# Side-chain changes in a minibinder against a HipA domain-containing protein

The site on this HipA domain-containing protein from Enterobacteriaceae posed a problem of mixed chemistry. Its leucine, methionine and phenylalanine side chains offered hydrophobic surface, but lay among polar and charged groups that are costly to bury without partners. A three-helix binder of 68 residues had to accommodate both.

Target sequence: MANCRILLTPLNERDEQRGYSTQGLKRLSGTAKLTPRLGFTRTQFVQELPRQQKGMSISGYQPKLQLVLDEGEFRVVDHQGNFILKPSPADFPGLAENEHATMTLMSRLGFDVPVHGLLSFAPQSEEELEYAFIIRRYDRDYKGLPVHQEQLDDQT

Starting binder: NLTKKEIEEVELMLGQLNKEELKMAIAMVRDRKKRDLKNAKSKKERKKLIKLYDKLFKILETVLEKNQ

All structures and outcomes described here were computed, with predicted complexes assessed at their interfaces, and none was measured. Each step was compared with the parent sequence, meaning the best design up to that point. All mutations were in the binder, and target residues are identified as such.

## The face around target L105 and M106

Step 1 introduced R32H in helix 2, where the arginine had packed against target M106. The mutation was predicted to destabilize the complex and was not kept. H32 made no consistent contact, probably because histidine lacked the reach to cover the methionine.

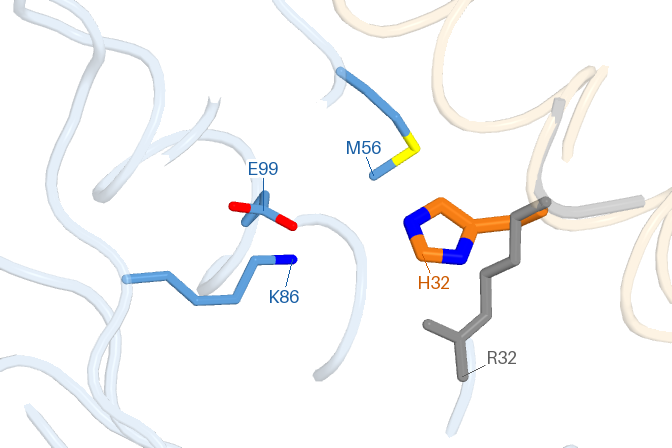
R32H near target M56, K86 and E99, with the old binder overlaid on the new pose (old side chain gray, new one orange, target residues blue). In every panel, a dashed line is a polar contact in that particular model; the text counts only contacts that most of the models share.

Step 2 combined M13K, L14K, R32A and Y53L. M13 had touched target L8, T104 and L105, and L14 had rested on target A101. R32 and Y53 had shared target M106, with Y53 also reaching target F111. The variant was expected to be a far weaker binder, and it could not be placed reliably on the target. Lysines on a largely nonpolar face were a plausible cause, as was reduced cover over target M106.

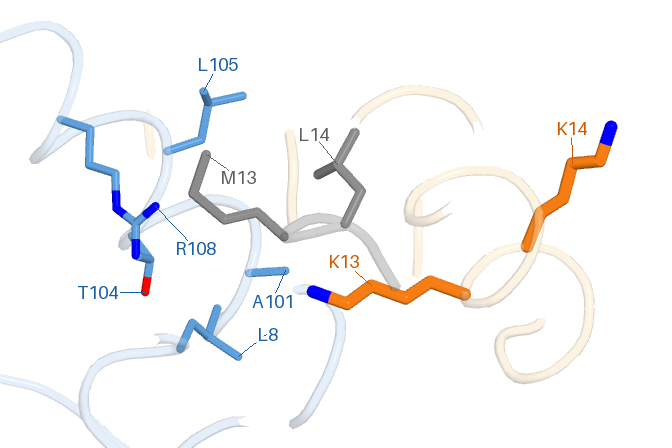
M13K and L14K near target L8, A101, T104, L105 and R108, with the variant overlaid on the earlier pose.

In step 3, L12D replaced a helix 1 leucine that had no regular target partner. Predicted stability was essentially unchanged, so the parent sequence stayed. D12 also made no lasting contact, although K55 left target L109. The charge was probably tolerated because it lay outside the packed surface.

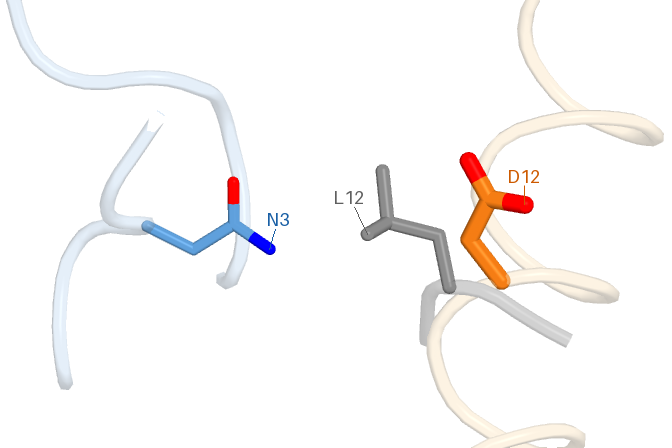
L12D near target N3.

Step 4 made E21H in helix 2, at a residue whose backbone had hydrogen-bonded to target N98. The variant was expected to bind about as well as the parent sequence and was not adopted. H21 kept that bond, packed against target F92, P93 and G94, and hydrogen-bonded to the backbone of target P93. Meanwhile M28 lost target L95, which may have offset the gains.

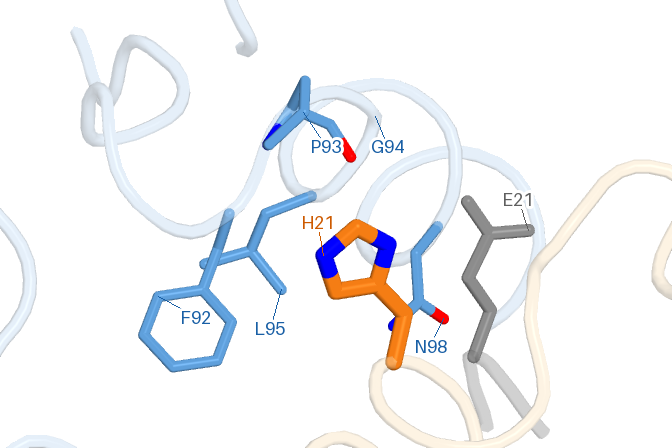
E21H beside target F92, P93, G94, L95 and N98.

Step 5 brought together L12Y, M13A, R35K and Y53E. L12 and R35 had lacked steady partners, whereas M13 had covered target L8, T104 and L105, and Y53 target M106 and F111. A large destabilization was predicted. Y12 and K35 only grazed the target, A13 kept just target L8, and E53 just target F111, while M28 lost target L95. New contacts, including a salt bridge from E9 to target R108, did not compensate. The lost hydrophobic cover at positions 13 and 53 was the likeliest explanation.

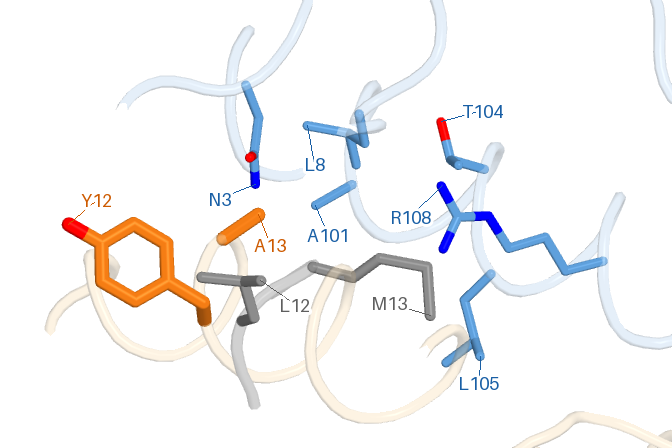
M13A and L12Y near target N3, L8, A101, T104, L105 and R108.

## Helices 1 and 3 against target L105 to F111

Step 6 introduced V10A, where the valine had packed against target L105. This variant was expected to be a stronger binder and became the parent sequence. A10 still touched target L105, L14 now reached it too, and E9 formed a salt bridge with target R108. The smaller side chain may have let helix 1 settle more closely, and alanine also generally suits helices better than valine does.

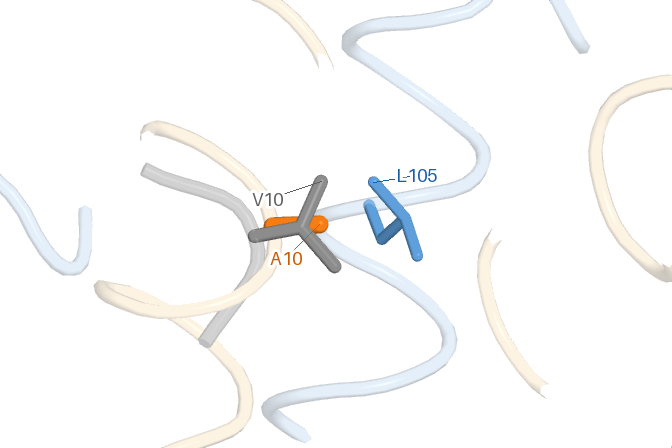
V10A against target L105.

Step 7 made K48R in helix 3, at a lysine with no consistent target contact. The mutation was predicted to neither stabilize nor destabilize the complex, and was left out. R48 hydrogen-bonded to the backbone of target G110, but such a peripheral bond may gain little over bonding to water.

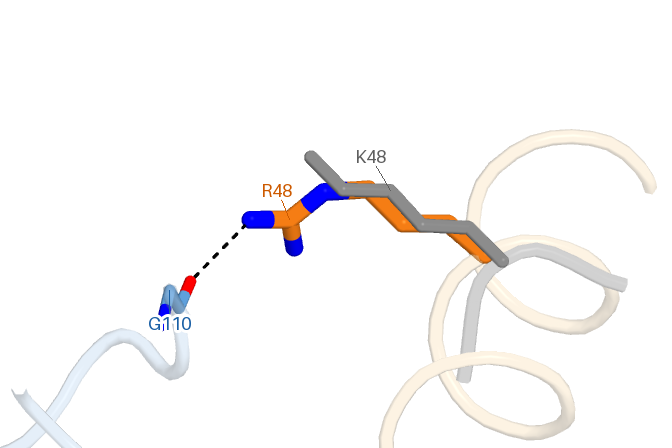
K48R beside target G110.

L17M, E21A, Y53N and L56N made up step 8. L17 and the E21 backbone had contacted target N98. Y53 and L56 had both covered target M106 and F111, and L56 also touched target L105 and L109. The result was expected to be a much weaker binder, with no dependable bound arrangement. Short, polar asparagines probably suited this hydrophobic patch poorly, although neither was tested alone.

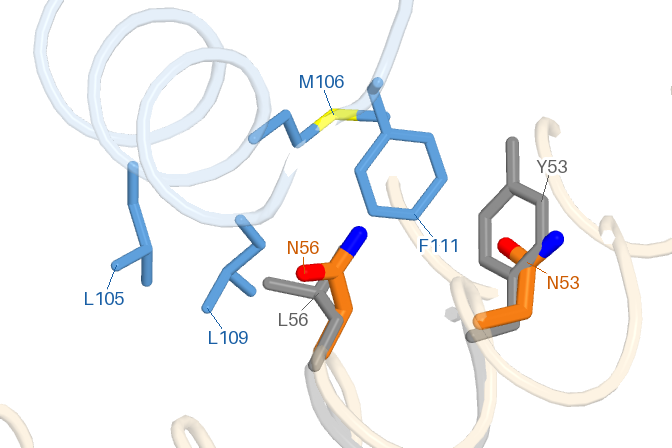
L56N and Y53N near target L105, M106, L109 and F111, with the variant overlaid on the earlier pose.

Step 9 combined A10V, E21Y, N39K and L56N. A10 had touched target L105, the E21 backbone had bonded to target N98, and N39 had no steady partner. L56 had sat among target L105, M106, L109 and F111. The set was predicted to destabilize the complex severely, and no reliable placement emerged. Because valine 10 had been compatible with the starting complex, its return seemed insufficient to explain this. L56N, shared with step 8, was the main suspect.

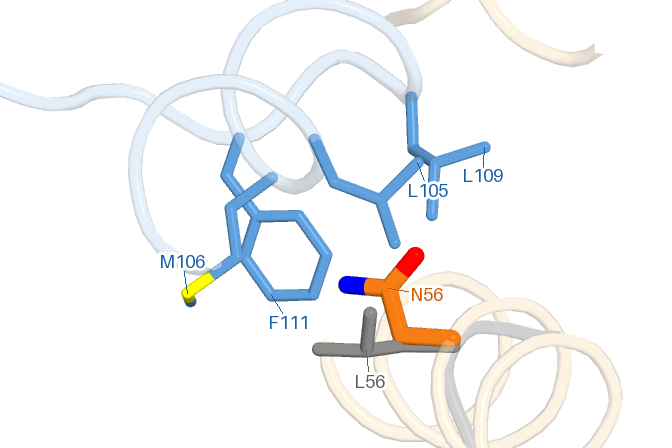
L56N near target L105, M106, L109 and F111, with the variant overlaid on the earlier pose.

## The binder loops and the flanks of the interface

In step 10, K41T altered a loop residue that made no steady contact with the target. Expected binding stayed level, and the parent sequence was retained. T41 was likewise unengaged, consistent with a position remote from the site.

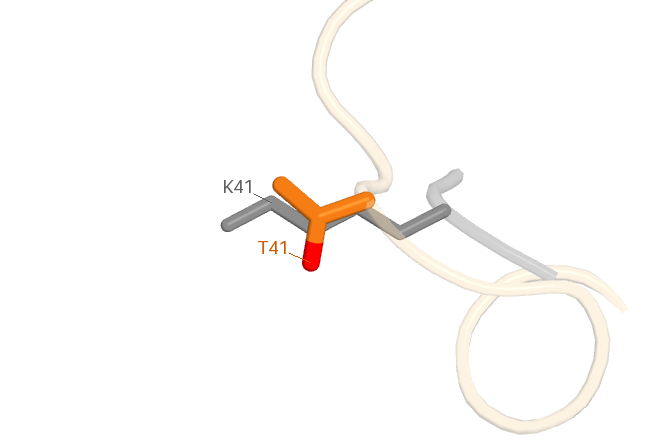
K41T, with no target residue close enough to be drawn.

Step 11 comprised L14Q, L17M, K55F and L60F. L14 had packed on target A101 and L105, L17 on target N98, and K55 on target L109, while L60 had skimmed target L105. The prediction was for a far weaker binder. The binder shifted, leaving Q14, F55 and F60 without stable contacts and M17 only brushing the target. M13 lost target L8 and T104, and M28 lost target L95. A polar residue at position 14 may have loosened helix 1, though the bulky phenylalanines could also have displaced the binder.

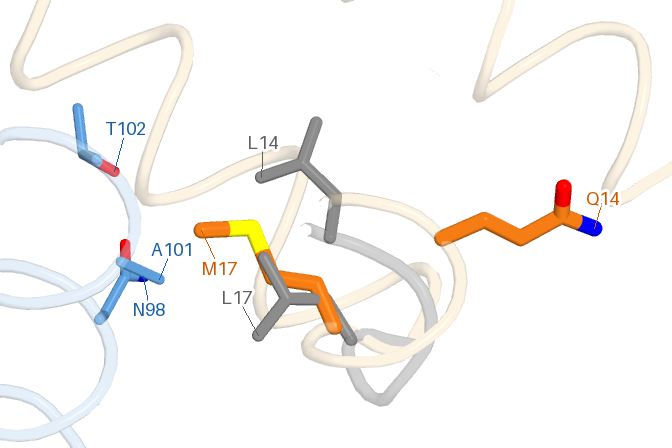
L14Q and L17M near target N98, A101 and T102, with the old binder overlaid on the new pose.

Step 12 made V29L in helix 2, where the valine had only grazed target T102. No appreciable change in stability was predicted, and the mutation was not kept. L29 packed against target T102 and M106, but E9 lost its salt bridge and L14 lost target L105. Gains on one helix were apparently balanced by losses on another.

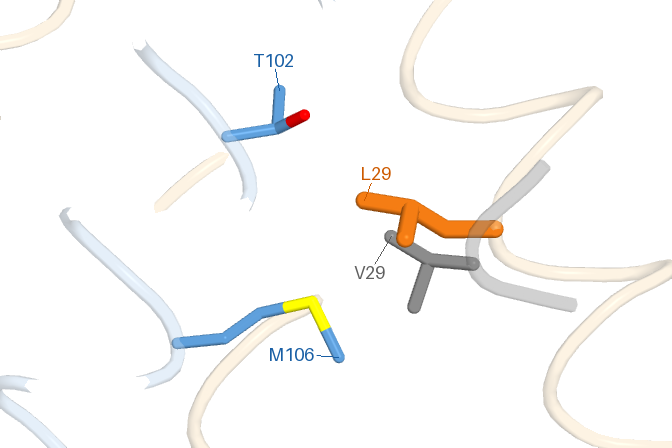
V29L against target T102 and M106.

Step 13 exchanged one positive residue for another with K55R, at a lysine that had lain against target L109. The variant was expected to be neither a stronger nor a weaker binder, and was set aside. R55 made only glancing contact with target L109, suggesting that close packing there mattered little.

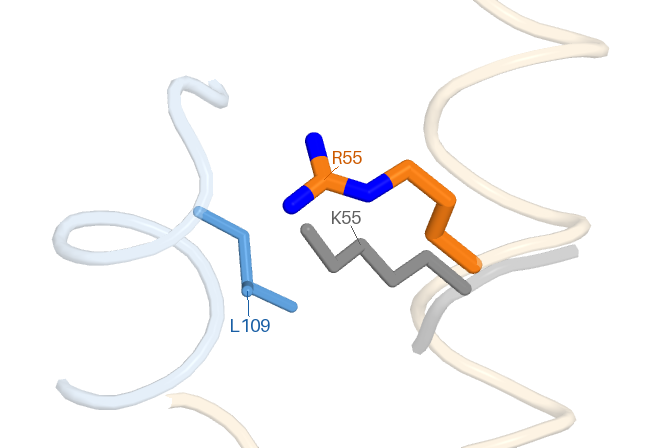
K55R near target L109.

## Helices 2 and 3 around target L105 and M106

Step 14 introduced L60I, at a leucine in marginal contact with target L105. Predicted stability was about the same, leaving the parent sequence in place. I60 had no steady contact, and the binder shifted. L2 and A10 gained target L109, while M13 exchanged target L8, T104 and R108 for target A101. The hydrophobic face seemed to permit more than one comparable fit.

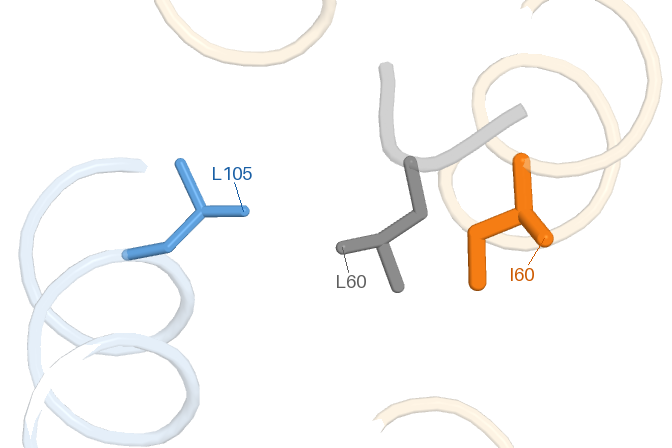
L60I near target L105.

Step 15 combined L14I, D36E, Y53H and L60A. L14 had covered target A101 and L105, and Y53 target M106 and F111. L60 had brushed target L105, and D36 had no regular partner. These mutations were predicted to destabilize the complex greatly, and no trustworthy binding mode was found. Histidine's smaller, more polar ring may have covered the patch poorly, while the changes at positions 14 and 60 may have disturbed helix packing.

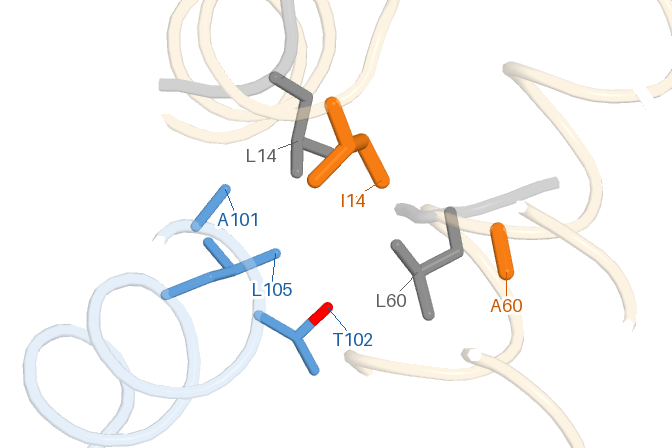
L14I and L60A near target A101, T102 and L105.

Step 16 joined R32Y, K41T, E45R and I59V. R32 had packed against target M106 and I59 against target L109, while K41 and E45 had lacked steady contacts. The combination was predicted to stabilize the complex and became the parent sequence. Y32 packed against target E99, M103 and M106 and hydrogen-bonded to target E99. T41 and R45 remained unengaged, and V59 lightly touched target L105 and L109. E6 gained target L109 as L56 lost it, and L17 left target N98. Tyrosine, with a ring for the methionines and a hydroxyl for the glutamate, was the most plausible contributor. However, only K41T had been tested alone, so the gain belonged to the set.

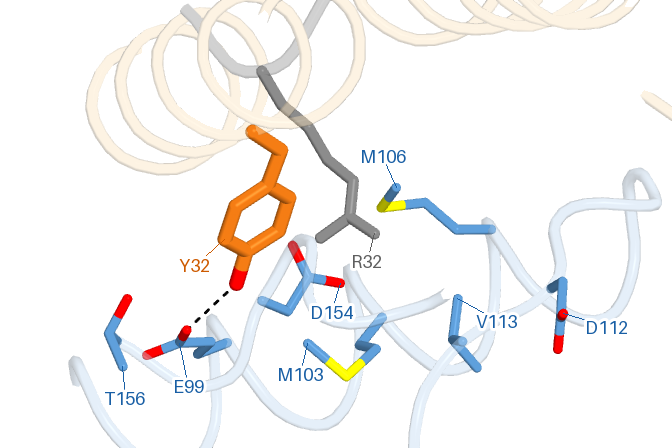
R32Y among target E99, M103, M106, D112, V113, D154 and T156.

## The interface as a whole

The best design overall carried V10A, R32Y, K41T, E45R and I59V. Its interface was modelled with confidence, and it was expected to be a much stronger binder than the starting design.

Final binder: NLTKKEIEEAELMLGQLNKEELKMAIAMVRDYKKRDLKNATSKKRRKKLIKLYDKLFKVLETVLEKNQ

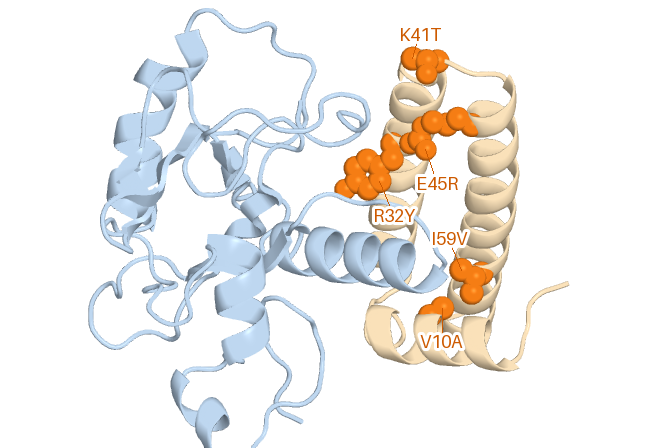
The final complex, with the target pale blue, the binder pale orange and side chains that differ from the start shown as orange spheres.

The predictions favored broad hydrophobic cover of this site. Helix 1 supplied a small A10 beside the larger M13 and L14 over target L105, with E9 pairing with target R108. Helix 3 placed L52, Y53 and L56 over target F111, the latter two also covering target M106. On helix 2, M24 covered target F92 and L95, M28 lay against target N98, E99 and T102, and the backbone at position 21 bonded to target N98. Position 32 appeared to need a long reach, met by arginine or tyrosine but not histidine.

The predictions argued against polar or shortened side chains at positions 13, 14, 53 and 56, although that evidence came entirely from combined mutations. Extra contacts from positions 21, 29 and 48 brought no net predicted gain, and the single changes at positions 12, 41, 55 and 60 were tolerated. D36 remained close to the like-charged target D154, a possible repulsion whose removal was not tested.